The binder covers a mixed surface on a bacterial peptidase A2 domain-containing protein, where short helices lie beside beta strands and aromatic and aliphatic side chains sit among charged ones. A 93-residue minibinder meets this surface with its second and fourth helices and a loop near its C-terminus. All structures and binding outcomes here are predictions from a modelled interface, not measurements.

Target sequence: MTRLVFSYIEQKHPVFGTVNRPLIKIAFYYERFGKWLSIGKLLVDTGADISVIPLPFGQILITDIELGQPIQLGGVLSSNLMANAFVHRVKARIGDHIFEVPVAVSMSSKIPPIFGRQEALDQFMVSFVHGKELILEI

Starting binder: NDIFKNAEEVEALYDAIMAKHDLSKVDANIVKVAMQTIKGQPFGNLSPNAVRMGEVMKQIVAAETPEERERLLKELRRALMSEYGMYFEGDEQ

Predicted complex (target, then binder):
């Protein structure tokens, strides 16, 4: 019975001048301080099997990154192949909805944070509305 | 701006902090990530937060009381988090 609405965020684009992107804020539980640590802009990406955070985020959030499950993140034709990542299960919150989610901590600092499908988007009915809003419904 | 000439200067500053202070694992990791962040940027054109991180690291070497060290480490963490667009809930205004 949860319905979350996120306005897209406008960003500059070399071809279109600006585009609107489905970037959402997600809080992750920072166990060391017992507080919620927000990441302001994660790309909602139905093409991603797993959520991904870049190395500096993981170094702050996760104790002992390399103890996670090793995974090879796939590359696309036009971008760099991800070298290695490590999967950790973390507590996340969107609005008042708290859930455990597998997150791949990339060994790269250059990848954007991504909210993917497994135990993440797959919990919701997801609506992309006119390039203006993202709606997540449970 | 010109706070560091090269990677070796940042590494020496990190080493000096770690030699002077007996930091918790959490605080030691924050100092390490700050060093790595600065090293990943072009010297002479560091971001404002990276400049601030370097300034705070220099002050941590000079810190003489636990209270000042704690304050500076908190400031370092805040600059690092800001560089990456991270914040504790309740701090956003």
């Amino acid at each position: 019975m949860t319905r979350l609405v996120f306005s897209y965020i406008e960003q500059k684009h070399p071809v279109f001048g600006t585009v609107n992107r489905p970037l959402i804020k997600i809080a992750f539980y920072y166990e060391r301080f017992g507080k919620w640590l927000s990441i302001g802009k994660l790309l909602v990406d139905t093409g991603a099997d797993i959520s991904v955070i870049p190395l500096p985020f993981g170094q702050i959030l996760i104790t002992d990154i390399e103890l996670g499950q090793p995974i090879q993140l796939g590359g696309v034709l036009s971008s760099n192949l991800m070298a290695n990542a490590f999967v950790h299960r973390v507590k996340a919150r969107i609005g008042d909805h708290i859930f455990e989610v597998p997150v791949a901590v990339s060994m790269s600092s250059k990848i954007p944070p991504i909210f993917g499908r497994q135990e993440a988007l797959d919990q919701f009915m997801v609506s992309f509305v006119h390039g203006k809003e993202l709606i997540l419904e449970i | 701006n010109d706070i560091f000439k090269n990677a070796e200067e940042v590494e020496a500053l990190y080493d000096a902090i770690m030699a002077k202070h007996d930091l918790s694992k959490v605080d030691a990791n924050i100092v390490k990530v700050a060093m790595q962040t600065i090293k990943g940027q072009p010297f002479g054109n560091l971001s404002p937060n990276a400049v601030r991180m370097g300034e705070v690291m220099k002050q941590i070497v000079a810190a003489e009381t636990p209270e000042e060290r704690e304050r500076l480490l908190k400031e370092l963490r805040r600059a690092l988090m800001s560089e990456y667009g991270m914040y504790f809930e309740g701090d956003e205004q």

At the outset, the binder's second helix lies by the target's Arg32, Gln59 and Asp64. Its fourth helix faces target Phe33, Leu37, Pro56, Phe57 and Ile60, and the loop runs along the strand bearing Trp36 and Ser38. Each design mutates the running best, initially the starting binder, and is compared with it.

The first design combines Leu80→Arg and Glu89→Asp, which are predicted to weaken binding greatly. Leu80, in the fourth helix, rests against target Ile60, while Glu89, in the loop, reaches target Trp36, Ser38 and Arg93. The variant yields no reliable model of the complex. A charge beside isoleucine or a shortened acidic side chain could be responsible, and neither mutation is kept.

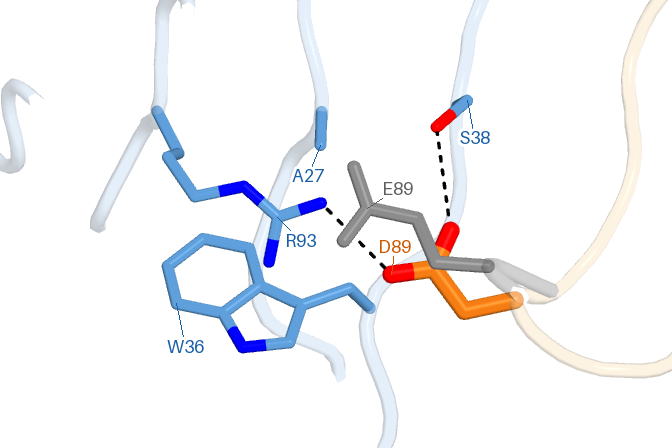
Glu89→Asp near target Trp36, Ser38 and Arg93, with the old side chain gray, the new one orange and target residues blue. These views use one predicted model apiece and draw its polar contacts as dashes; the text counts only contacts that most of the models share.

With Asn29→Ser, the binder's predicted hold on the target is looser. Asn29, in the second helix, only grazes target Gln59, and the serine variant cannot be placed with confidence. So faint a contact does not readily explain the loss. Asparagine stays.

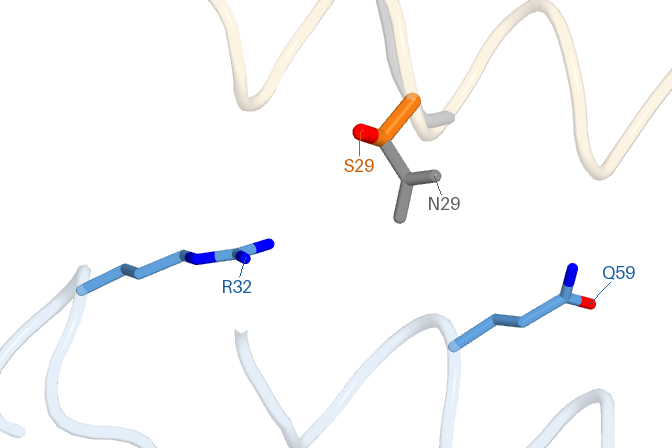
Asn29→Ser, laid onto the earlier design's pose, near target Arg32 and Gln59.

Following Gln36→Arg and Glu89→Val, the modelled complex is about equally stable. In the second helix, Arg36 skims target Gln59 as the glutamine does, and also brushes Leu55. Val89 gives up the hydrogen bond to target Ser38 and the salt bridge to Arg93, but still lies against Trp36 and bonds to its backbone. Those polar side-chain links may be dispensable. The running best is unchanged.

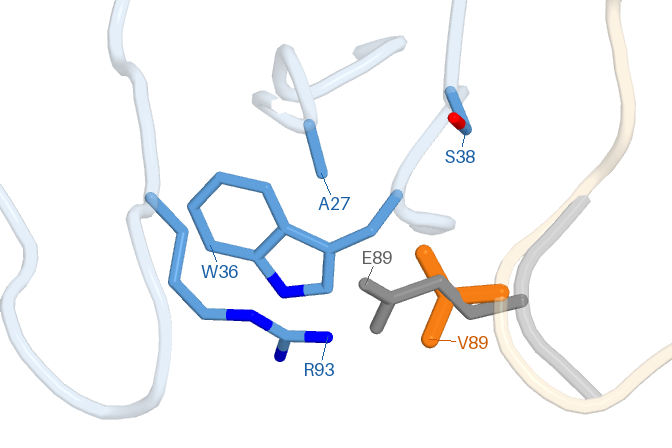
Glu89→Val beside target Trp36, Ser38 and Arg93.

The variant with Met81→Phe and Phe88→Trp is predicted to bind much like the running best. Phe81, in the fourth helix, adds target Ile60 to its contact with Leu37. In the loop, Trp88 keeps target Tyr30, Phe33, Lys35 and Leu37 and adds Trp36. The larger rings fit without evident net benefit and are not adopted.

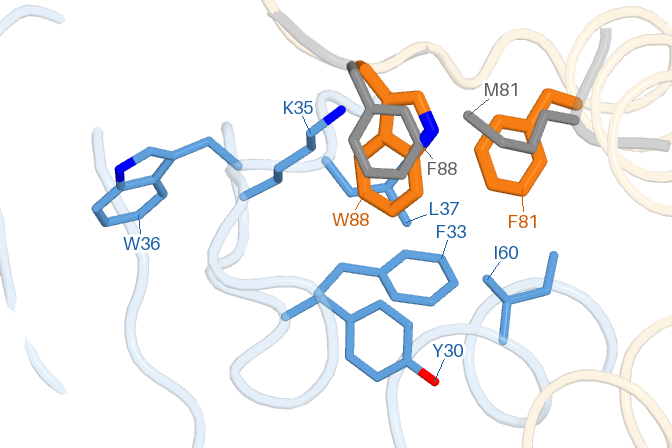
Met81→Phe and Phe88→Trp among target Tyr30, Phe33, Trp36, Leu37 and Ile60.

Next come Arg77→Lys and Gly85→Tyr, and the prediction is reduced binding. Arg77, in the fourth helix, leans on target Phe33, and Gly85, in the loop, passes lightly over target Ser38, Ile39 and Gly40. No trustworthy pose emerges. Tyrosine may crowd the loop, or lysine may suit the ring less well than the flat guanidinium group does. Both are dropped.

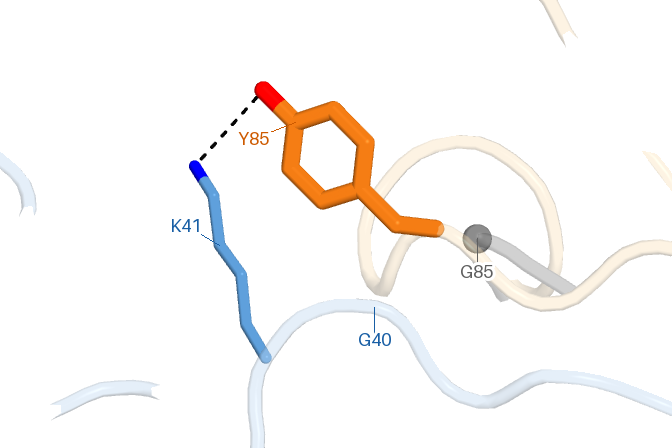
Gly85→Tyr near target Gly40 and Lys41.

Lys25→Ala raises the predicted affinity greatly. In the second helix, lysine's salt bridge with target Asp64 gives way to a glancing contact between alanine and Arg32. Neighbouring Val26 gains target Tyr30 and Phe33, although Leu80 and Met86 lose target Ile60. An exposed salt bridge is often worth little, and removing a long cation near Arg32 may let the helix settle better. This design becomes the running best.

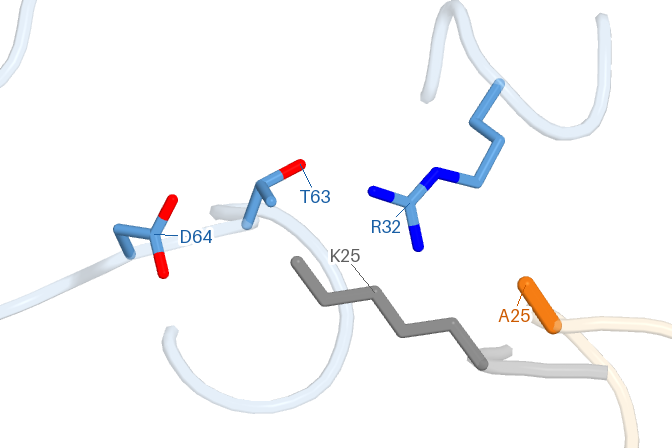
Lys25→Ala near target Arg32, Thr63 and Asp64.

Together, Ala25→Ser and Arg77→Gln are predicted to weaken binding severely. Ala25 makes little contact, whereas Arg77 lies on target Phe33, albeit near the like charge of Lys35. The variant's placement is uncertain. Any relief of repulsion may be outweighed by poorer coverage of the ring or by serine's lower helix propensity. Neither mutation is retained.

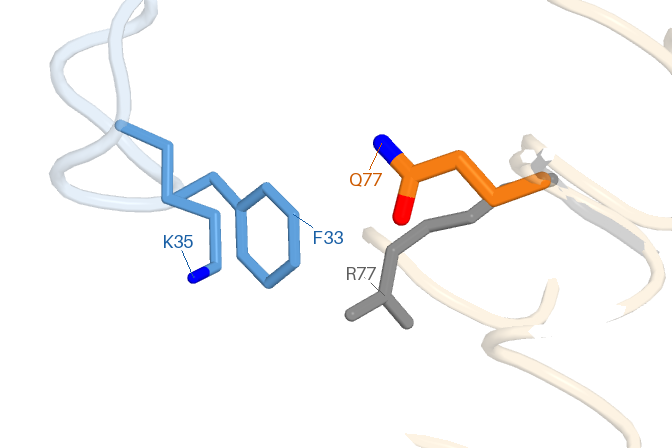
Arg77→Gln, laid onto the earlier design's pose, near target Phe33 and Lys35.

The loop mutations Tyr87→Val and Phe88→Leu give a tighter predicted hold. Val87 keeps its backbone hydrogen bond with target Ser38 but loses tyrosine's packing there and its hydrogen bond to the target's Lys25. Leu88 retains target Tyr30, Phe33 and Leu37, releasing Lys35 and Ile60. Elsewhere, Asn29 gains a hydrogen bond to target Arg32, and Glu89 trades its links to target Ser38 and Arg93 for another bond to the Trp36 backbone. Smaller side chains may ease the overall fit, though neither can be credited alone. Both are carried forward.

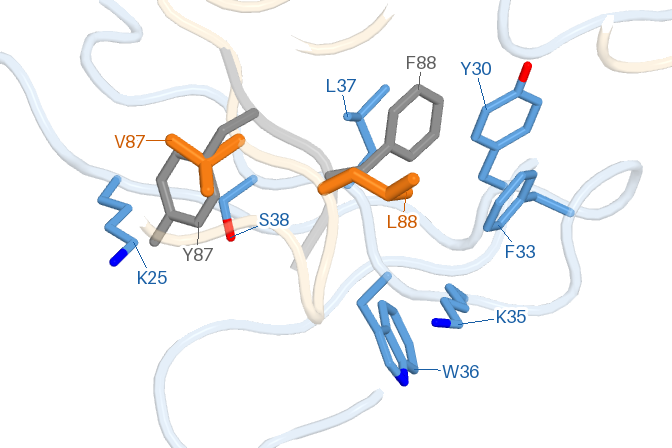
Tyr87→Val and Phe88→Leu near target Lys25, Tyr30, Phe33, Leu37 and Ser38.

Following Met81→Ile, the modelled complex is far less stable. Isoleucine touches the same target residues, Leu37 and Ile60, so its own contacts do not explain the drop. However, Val26 loses target Phe33, Asn29 loses target Arg32, and the binder's Arg77 comes close to that same positive residue. The branched side chain may shift the helices unfavourably in this setting. Methionine stays.

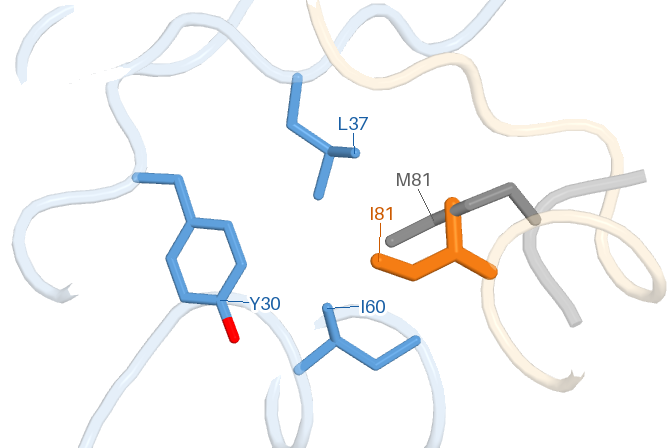
Met81→Ile beside target Tyr30, Leu37 and Ile60.

The variant pairing Arg77→Phe with Met81→Ile is a stronger predicted binder than the running best. Where arginine meets only target Phe33, Phe77 spans Tyr30, Phe33 and Ile60, while Ile81 still touches Leu37 and Ile60. The pose shifts: Asp27 forms a salt bridge with target Arg32, Asn29 moves to target Thr63, and Ile30 takes over from Val26 at target Phe33. Since Ile81 alone is unfavourable, Phe77 makes the difference, probably by replacing a charge with a ring suited to this nonpolar patch. The pair enters the running best.

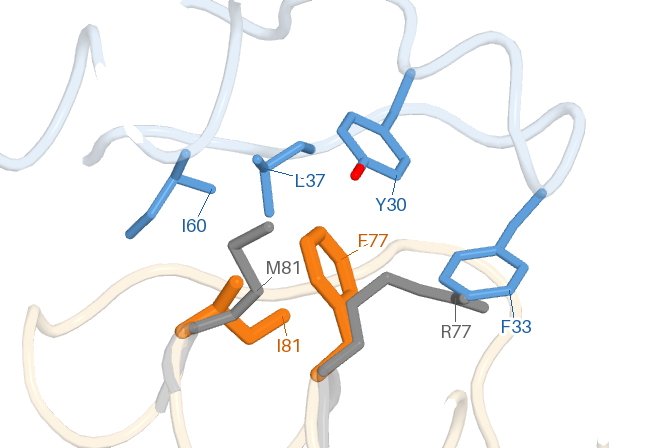
Arg77→Phe and Met81→Ile, with the old binder laid onto the new pose, among target Tyr30, Phe33, Leu37 and Ile60.

For Asn29→Tyr, the calculation indicates sharply reduced binding. Asn29 now hydrogen-bonds to the backbone of target Gln59 and sits against Thr63, and tyrosine keeps only the latter contact. Since serine is also unfavourable in the earlier pose, the length and amide group of asparagine seem well matched to this position, and it remains.

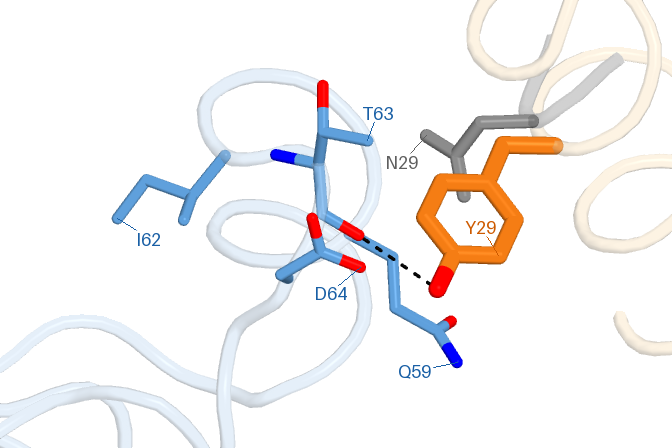
Asn29→Tyr near target Gln59, Ile62, Thr63 and Asp64.

Lys74→Glu with Ile81→Met lowers the predicted affinity substantially. In the fourth helix, Glu74 preserves the contact with target Phe33 and removes a like-charge approach to Lys35, and Met81 still meets target Leu37 and Ile60. Phe77 and Leu88 gain target Leu37, but Tyr84 loses target Phe57. These modest changes hardly account for so large a loss, and the pair is set aside.

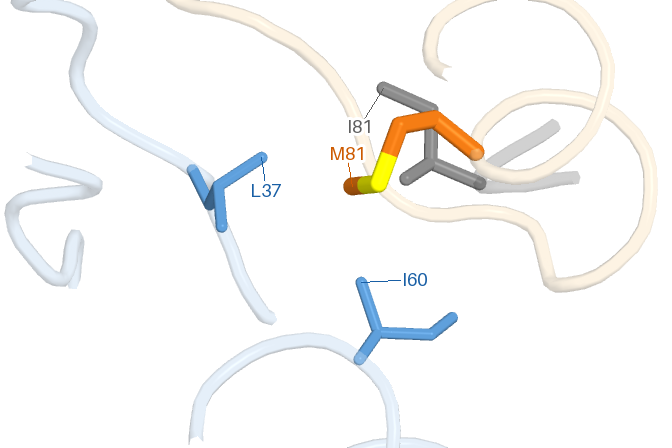
Ile81→Met beside target Leu37 and Ile60.

Phe77→Tyr and Met86→Gln are predicted to weaken binding markedly. Phe77 lies among target Tyr30, Phe33 and Ile60, and Met86, in the loop, among target Leu37, Ile39, Phe57 and Ile60. The modelling finds no convincing arrangement for the variant. Each mutation brings a polar group into nonpolar surroundings, so either could carry a cost for shedding water. Both are discarded.

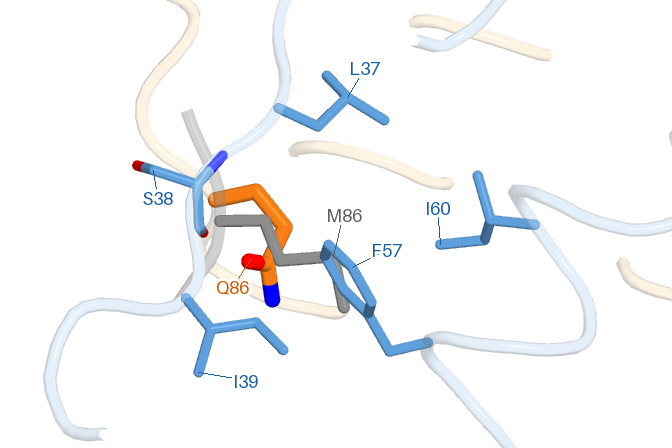
Met86→Gln near target Leu37, Ile39, Phe57 and Ile60.

With Leu80→His, the predicted hold is neither tighter nor looser. Histidine rests against target Ile60 as leucine does, and Leu88 picks up target Leu37. This position apparently tolerates a moderately polar ring, but leucine is retained.

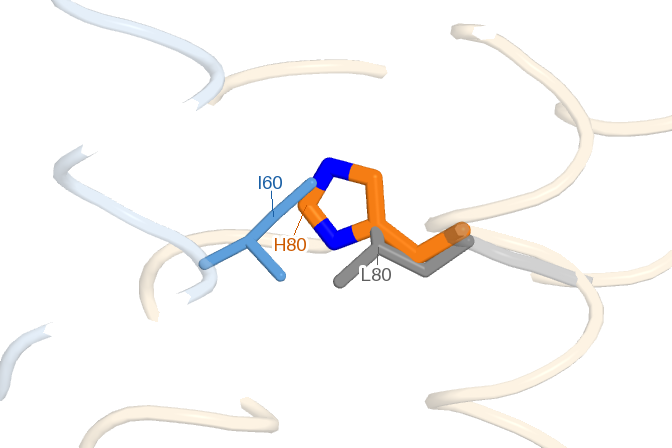
Leu80→His beside target Ile60.

Following Met86→Phe, the complex is computed to be less stable. Both side chains contact target Leu37, Ile39, Phe57 and Ile60, so the partners alone offer no explanation. Flexible methionine may follow the shape of this patch better than a rigid ring, and it stays.

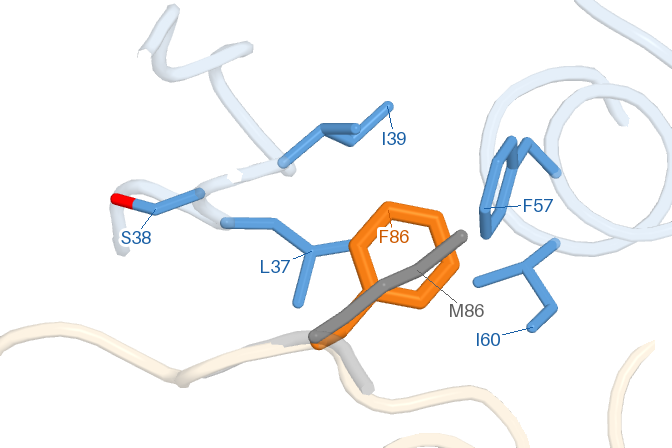
Met86→Phe among target Leu37, Ile39, Phe57 and Ile60.

The Glu89→Ala variant is essentially no different from the running best in predicted binding. Alanine cannot reach target Ser38 or Arg93, yet keeps the packing and backbone hydrogen bond with Trp36. As with valine earlier, the main chain appears to matter more than the carboxylate. Glu89 remains in place.

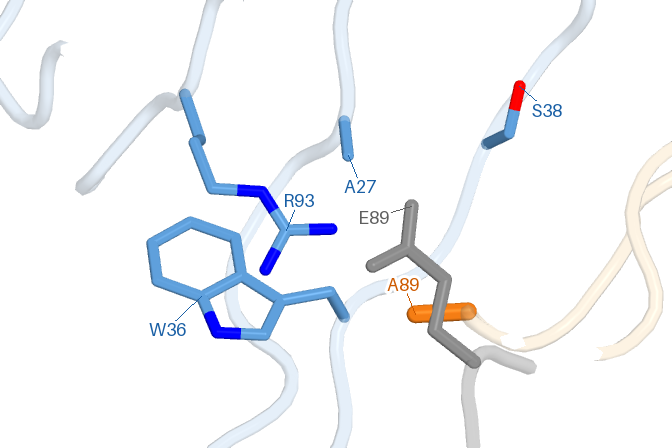
Glu89→Ala beside target Trp36, Ser38 and Arg93.

For Lys74→Arg with Ile81→Val, the prediction is little change in binding. Arg74 stays on target Phe33, with its charge near Arg32 instead of Lys35. The shorter Val81 keeps target Leu37 but no longer reaches Ile60. These conservative mutations are tolerated together and are not adopted.

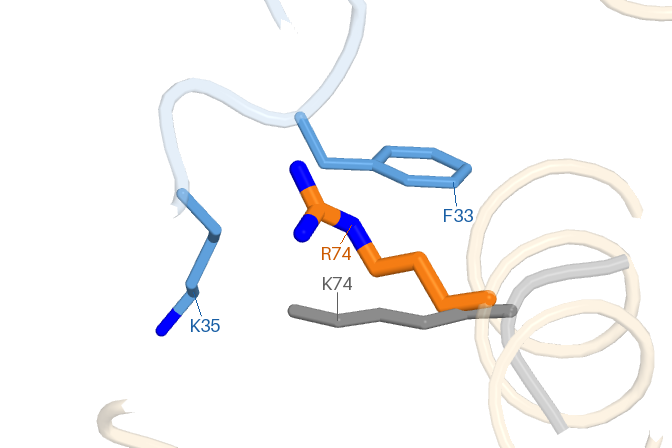
Lys74→Arg near target Phe33 and Lys35.

Tyr84→Arg leaves the predicted affinity about unchanged. At the end of the fourth helix, tyrosine covers target Pro56, Phe57 and Ile60. Arginine loses Phe57 but hydrogen-bonds to target Gln59 and the Pro56 backbone, while Phe77 and Leu88 gain target Leu37 and Met86 gains target Leu61. The new contacts plausibly offset the lost aromatic one. Tyrosine is kept.

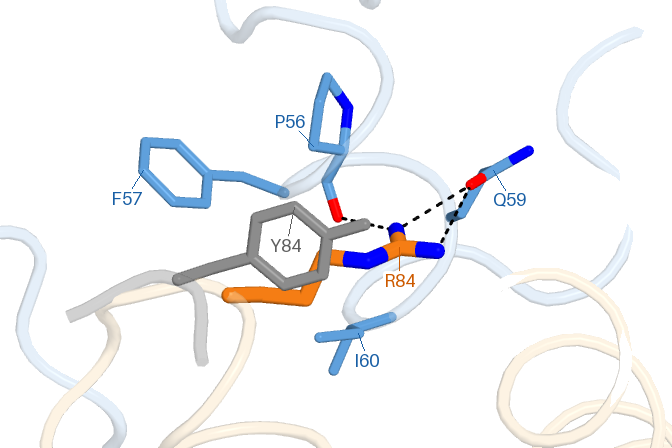
Tyr84→Arg near target Pro56, Phe57, Gln59 and Ile60.

The best design overall carries Lys25→Ala, Arg77→Phe, Met81→Ile, Tyr87→Val and Phe88→Leu. It is predicted to bind far better than the starting binder, and its interface is modelled with confidence.

Final binder: NDIFKNAEEVEALYDAIMAKHDLSAVDANIVKVAMQTIKGQPFGNLSPNAVRMGEVMKQIVAAETPEERERLLKELFRALISEYGMVLEGDEQ

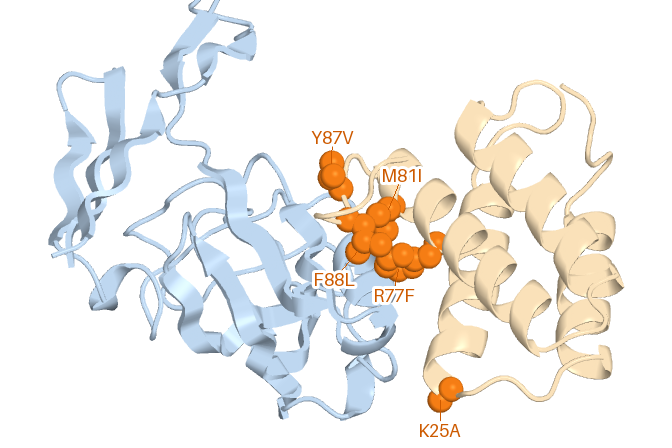
The whole final complex, with the target pale blue, the binder pale orange and side chains that differ from the start shown as orange spheres.

The predictions favor a binder that covers the target's Tyr30, Phe33, Leu37, Ile39, Phe57 and Ile60 with well-fitted nonpolar side chains. Phenylalanine at binder position 77 and flexible methionine at 86 are central, supported by a small branched residue at 81, provided Phe77 accompanies it. Positions 80 and 84 accept more polar alternatives. The loop pairs through its backbone at 87 and 89 with target Ser38 and Trp36. Valine and leucine together are preferred to aromatics at 87 and 88, while the charge at 89 appears optional.

Along the second helix, the predictions favor alanine over lysine at 25 and an asparagine at 29 that can reach the target's Gln59 backbone. In the final model, the binder's Asp27 and Glu70 complement target Arg32, although neither is tested by mutation. The changes to avoid are serine or tyrosine at 29, phenylalanine at 86, isoleucine at 81 alongside Arg77, and polar groups introduced at 77 and 86 together. Added bulk or an extra salt bridge is no guarantee of better predicted binding on this surface.